Engineer: The surface this minibinder covers is a strand and the neighbouring helices of a MaoC-like domain-containing protein from Pseudomonadota.

The target sequence is: MSTPKTGDQLKPFTLKGVSRESMKAWAVFLHDPNPIHLDAEVVKAKGLGEKEINQGPTNVAYIINMLQENFPTAVIDTVDSRFLDNVYADDDIETYGTVTDVVENNGAVRVTCEIGLRVEGRGDVISGVAILDVPAK

The starting binder is: QDLKGARLKIEFLINDKGQHELKFTLRYKDEDGNPVKEVLIVRIKSPRQAYDFLYNLAGKAEYHPLN

Backbone model:
């Protein structure tokens, strides 16, 4: 397990085709009955696009998956995200991240990452910052 | 309704009783342009269980390599 360094590029989390099944599961978990997540006709009627819109917290969960895959022993402190555009059903998504700061903190290493989410063919849909603590070994 | 332009902060916390929490802070503007802040705090048993739950839920559509 290598020590994180400023400039390190994180291995992305990718998902080919955001599924409507996951949107249904997230709607239950979040207690969010908003039909834009479940019904493409509602999305069209509102002028928001052609397909169901993925939940914001679900989009951030993809970024958290990336963080956990790159830093499996880390404790995440904060993920702070700005939503730039929607993710729709069937989109192909890829997270990205770069280590921007590394500070030792009482035996753990505090890592700051610039993070984001992009959709193939459309570009960035989330940008943000994550802070996590990686224990010594 | 559209969260374009919103900011979501997720914090993994330990409260004064040593219990793990997720704190969601959502900031957006309502239909009249007024700033809105919504906070949700969810108690979790451990960060690992929260990560596993999010990983499974986020990748439930057949492409998630959880095992």
């Amino acid at each position: 397990m290598s020590t994180p360094k400023t400039g390190d590029q994180l291995k992305p989390f990718t998902l080919k085709g955001v599924s409507r099944e996951s949107m249904k599961a997230w709607a239950v978990f979040l207690h969010d009955p908003n039909p834009i997540h479940l019904d493409a006709e509602v999305v069209k009627a509102k002028g928001l696009g052609e397909k169901e819109i993925n939940q914001g917290p679900t989009n951030v969960a993809y970024i958290i998956n990336m963080l956990q895959e790159n830093f499996p022993t880390a404790v995440i402190d904060t993920v702070d995200s700005r939503f730039l555009d929607n993710v729709y059903a069937d989109d192909d998504i890829e997270t990205y991240g770069t280590v921007t700061d590394v500070v030792e903190n009482n035996g753990a290493v505090r890592v700051t990452c610039e993070i984001g989410l992009r959709v193939e063919g459309r570009g960035d849909v989330i940008s943000g910052v994550a802070i996590l603590d990686v224990p010594a070994k | 309704q559209d969260l374009k332009g919103a900011r979501l902060k997720i914090e993994f916390l330990i409260n004064d009783k040593g219990q793990h929490e997720l704190k969601f802070t959502l900031r957006y503007k309502d239909e009249d342009g007024n700033p809105v802040k919504e906070v949700l705090i969810v108690r979790i048993k451990s960060p690992r269980q929260a990560y596993d739950f999010l990983y499974n839920l986020a990748g439930k559509a057949e492409y998630h390599p959880l095992n």

How do they meet?

Analyst: The binder's first strand pairs with the target strand, and its helix lies against the target helices. All structures and effects here are computed predictions, with no binding measured.

Engineer: What does F12->Q do, on the binder's first strand?

Analyst: Its predicted effect is negative. F12 rests against target I76 and pairs its backbone with target D77. With glutamine, the binder has no reliable placement, suggesting that a polar amide suits this hydrophobic spot poorly.

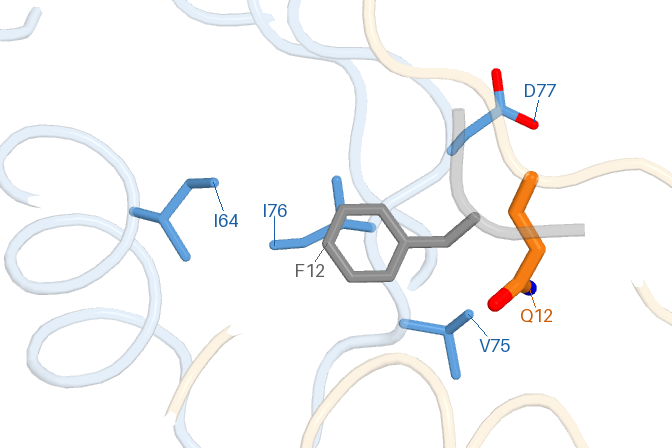
F12->Q with target I64, V75, I76 and D77, showing the old side chain in gray, the new in orange and target residues in blue. These views use one predicted model apiece and draw its polar contacts as dashes; the text counts only contacts that most of the models share.

Engineer: And I10->M, on the same strand?

Analyst: The predicted effect is neutral. Methionine keeps the packing with target V60 and the backbone bond to V79. It also reaches target I64, without evident benefit, so I10 stays.

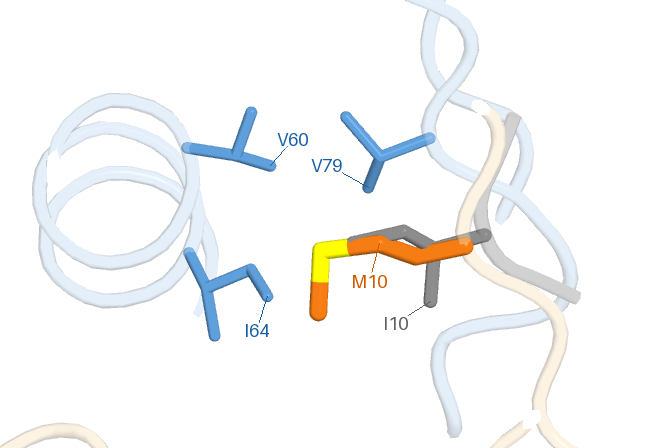
I10->M with target V60, I64 and V79.

Engineer: What about L57->F/A58->Y in the helix?

Analyst: That pair is predicted to be negative. L57 lies against target A25, W26 and F29, and A58 against target Y62. The complex becomes uncertain, perhaps through crowding by the rings, though neither replacement can be blamed alone.

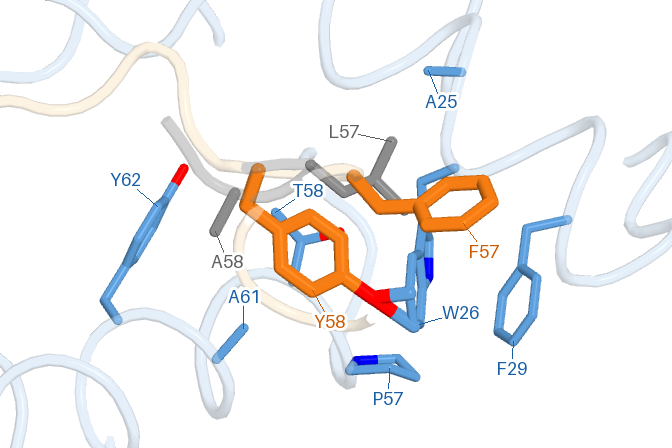
L57->F/A58->Y with target A25, W26, F29, P57, T58, A61 and Y62.

Engineer: How does E11->Q fare, on the first strand?

Analyst: The prediction is essentially unchanged. Either side chain only grazes target D77 and T78, so the charge seems unimportant. E11 remains.

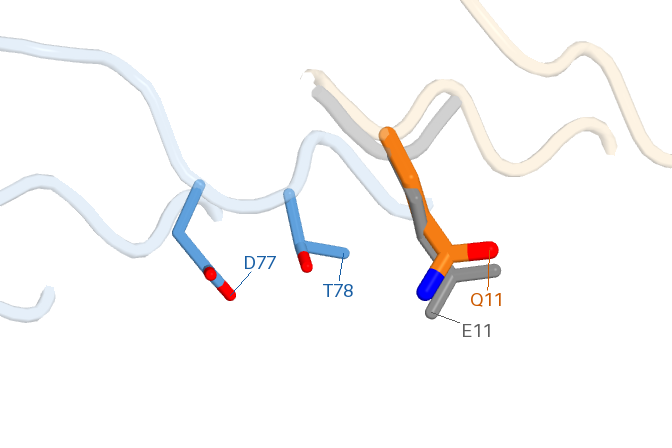
E11->Q beside target D77 and T78.

Engineer: And Y51->S in the helix?

Analyst: A negative effect is predicted. Tyrosine packs against target Q68 and I76 and hydrogen-bonds to the I76 backbone. Serine is probably too short to do either, and no dependable arrangement emerges.

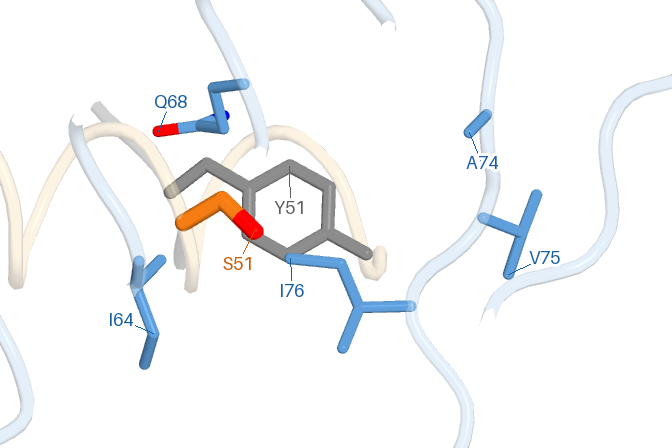
Y51->S with target I64, Q68, A74, V75 and I76.

Engineer: What does Q1->H do at the binder's tip?

Analyst: It comes out neutral and is not kept. Glutamine's hydrogen bond to target N34 gives way to faint contact with N34 and I36, while binder A58 picks up target A61. That bond appears dispensable.

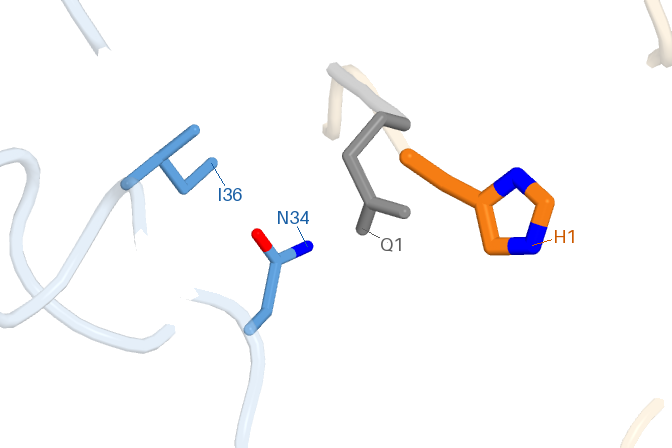
Q1->H near target N34 and I36.

Engineer: What about A58->S in the helix?

Analyst: The predicted effect is positive, and this becomes the current lead. Serine keeps alanine's contact with target Y62 and adds a hydrogen bond to N65. A small hydroxyl may fit well where the target offers a polar partner.

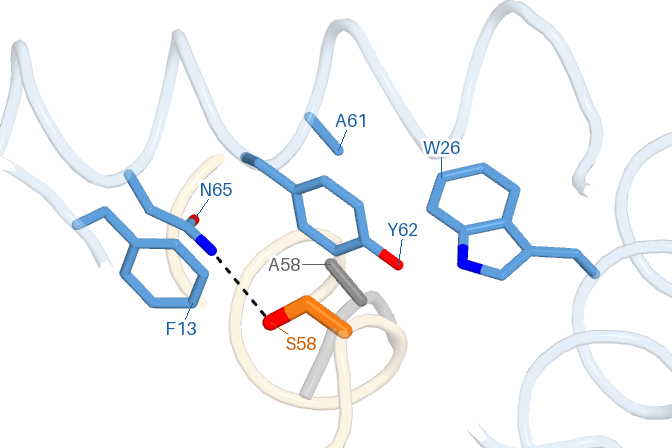
A58->S with target F13, W26, A61, Y62 and N65.

Engineer: On that lead, how does L3->A fare in the opening loop?

Analyst: Neutral, so L3 stays. Leucine leans on target F83, whereas alanine scarcely reaches F83 or N86, and binder F12 loses contact with target I64. Neither loss seems costly.

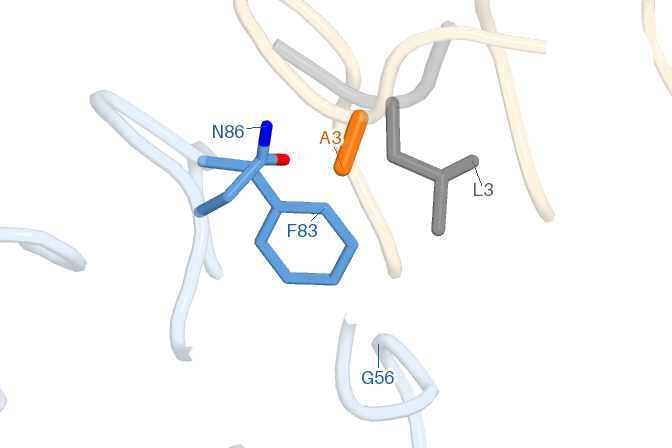
L3->A with target G56, F83 and N86.

Engineer: And L8->K, on the first strand?

Analyst: The predicted effect is strongly negative. Leucine nestles against target P57 and F83 while its backbone pairs with S81. Lysine leaves the binder's placement unresolved, plausibly because burying a charge among nonpolar groups is expensive.

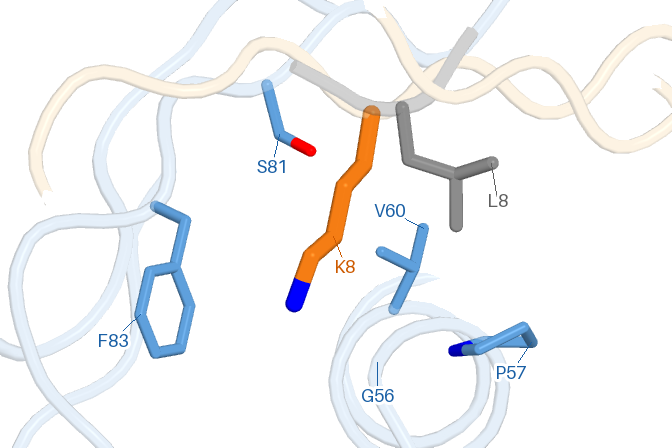
L8->K with target G56, P57, V60, S81 and F83.

Engineer: What about its neighbour, with R7->Y?

Analyst: No real change is predicted. Tyrosine gives up arginine's salt bridge to target D80 but still lies against target R82, now without a like charge. Those effects may cancel.

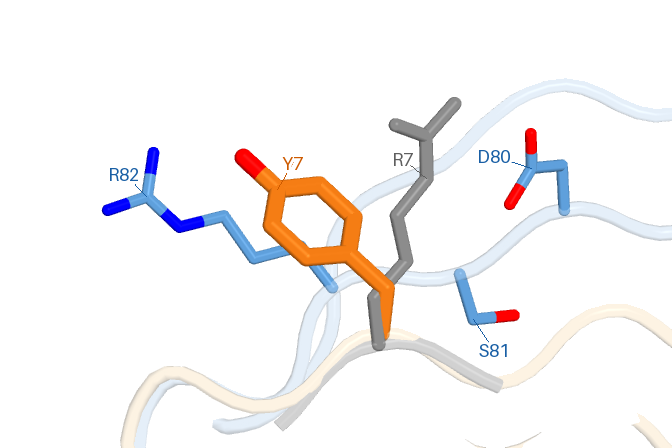
R7->Y with target D80, S81 and R82.

Engineer: And the charge reversal, R7->E?

Analyst: Neutral again. Glutamate sits against target D80, a like charge, in place of the salt bridge. The position appears tolerant, and the current lead keeps R7.

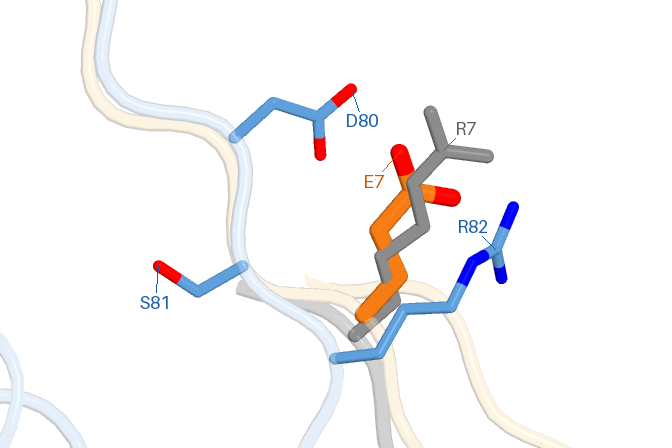
R7->E with target D80, S81 and R82.

Engineer: How does D2->N/F12->T do, spanning loop and strand?

Analyst: This round is predicted to be negative. N2 makes fuller contact with target L48. T12 keeps the backbone pairing with target D77 and bonds to the I76 backbone, but phenylalanine's packing against I64 and I76 disappears. Among other shifts, binder Y51 loses its bond to target I76. Together with F12->Q, this hints that the ring matters, though the pair does not isolate it.

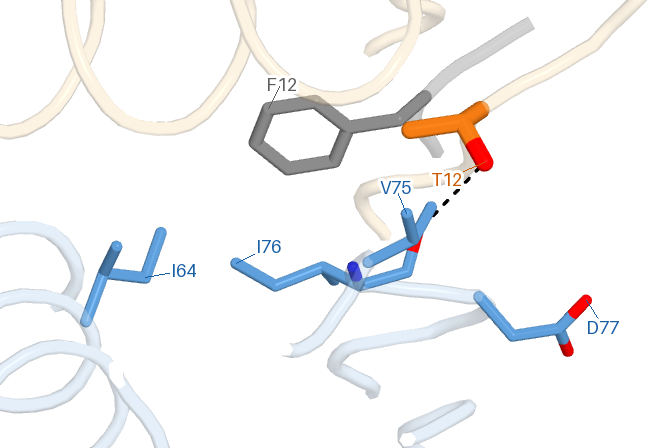
F12->T with target I64, V75, I76 and D77.

Engineer: What does L57->V do in the helix?

Analyst: Its predicted effect is neutral, and L57 stays. Valine retains target W26 but lets go of A25 and F29. Binder F24 and F53 both gain contact with target W26, which may compensate.

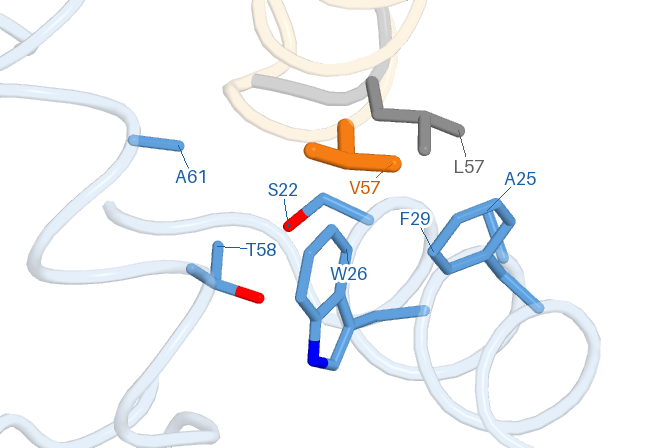
L57->V with target S22, A25, W26, F29, T58 and A61.

Engineer: And G59->V, further along the helix?

Analyst: A strongly positive effect is predicted, so V59 joins S58 in the current lead. Glycine has no consistent contact, whereas valine meets target F13, probably covering more hydrophobic surface. Binder A6, F24 and A61 also gain contacts with target F83, F29 and E21, respectively. Target N65 loses both its Y55 packing and its S58 hydrogen bond, so that bond looks optional.

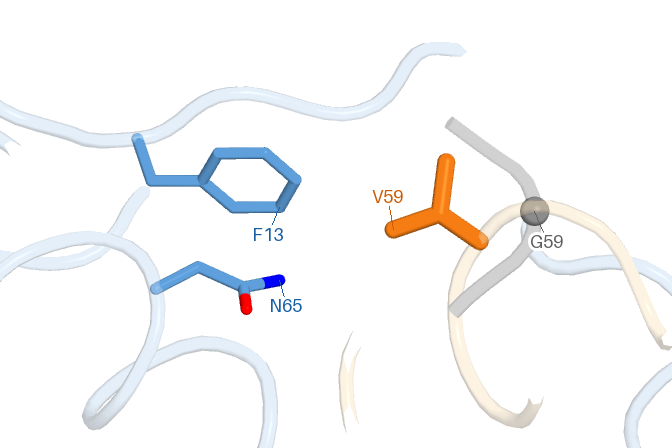
G59->V with target F13 and N65.

Engineer: What about Q1->R, back at the tip?

Analyst: The prediction hardly moves, and Q1 remains. In this lead, glutamine and arginine alike only brush target N34 and I36.

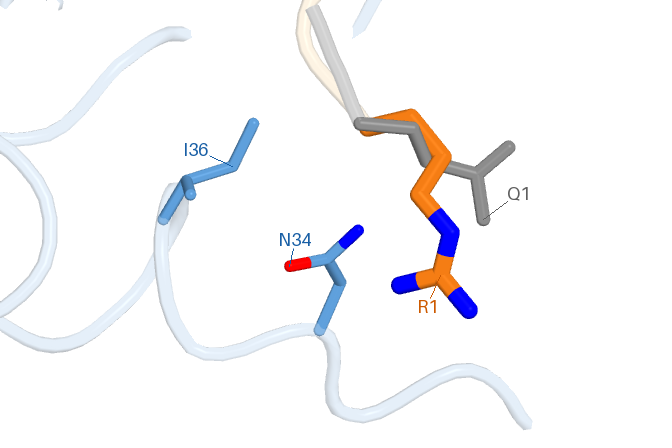
Q1->R near target N34 and I36.

Engineer: How does A50->G/A61->G fare, in the helix and the loop after it?

Analyst: The predicted effect is positive, and both enter the current lead. Position 50 has no steady target contact either way, and G61 largely withdraws from target E21 and S22. Elsewhere, binder L8 adds a backbone hydrogen bond to target S81, Y55 regains target N65, and S58 bonds to target W26. The binder may settle differently, but the glycines' own contacts do not explain the gain, and neither earns separate credit.

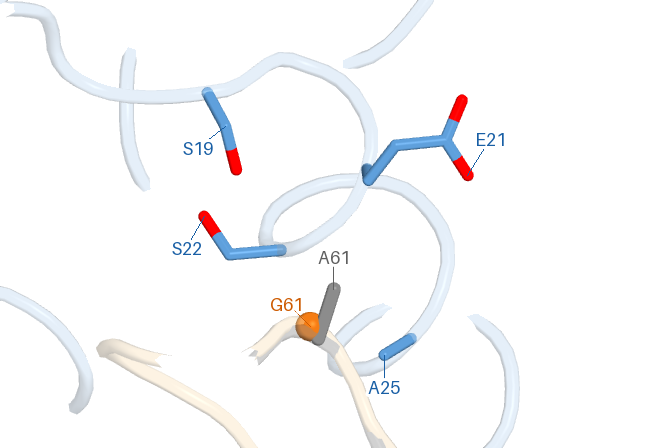
A61->G with target S19, E21, S22 and A25.

Engineer: And E11->D/L54->F, in strand and helix?

Analyst: Together their predicted effect is negative. D11 turns a faint contact into a hydrogen bond with target T78, and F54 adds target A61 to leucine's W26 and I64. Other contacts form too, but binder L8 loses target V60 and its added bond to S81, and I10 loses target I64. The larger ring might disturb the strand's fit, although the replacements cannot be separated.

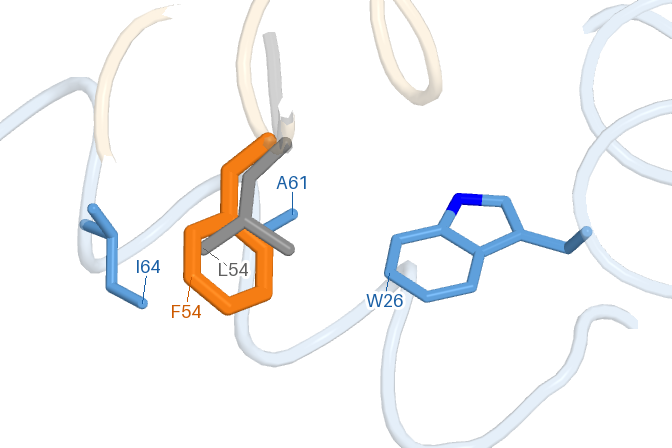
L54->F with target W26, A61 and I64.

Engineer: Which variant ranks highest overall?

Analyst: The one carrying A50->G/A58->S/G59->V/A61->G. Its predicted effect relative to the start is strongly positive, and its interface is modelled with confidence.

Its sequence is: QDLKGARLKIEFLINDKGQHELKFTLRYKDEDGNPVKEVLIVRIKSPRQGYDFLYNLSVKGEYHPLN

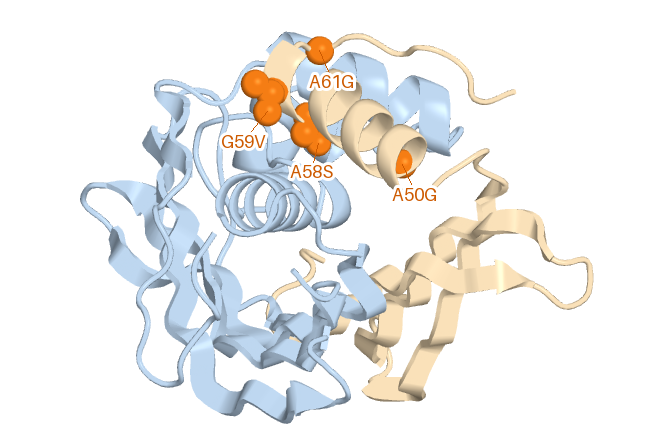
The whole final complex, with the target pale blue, the binder pale orange and side chains differing from the start as orange spheres.

Engineer: What does this target want from a binder?

Analyst: The predictions favor a strand whose backbone pairs with target D77, V79, S81 and F83, with hydrophobic side chains at binder positions 8, 10 and 12. On the binder helix, they favor tyrosine at 51 against target Q68 and I76, a small polar serine at 58, and valine at 59 against target F13, with aliphatic residues at 54 and 57 beside target W26. Glycines at 50 and 61 are favored as a pair.

Binder positions 1, 3, 7 and 11 tolerate the single replacements tried. The predictions argue against lysine at 8 above all, then a polar residue at 12 or serine at 51. They also suggest caution with aromatic rings at 54, 57 and 58, though that evidence comes only from paired replacements.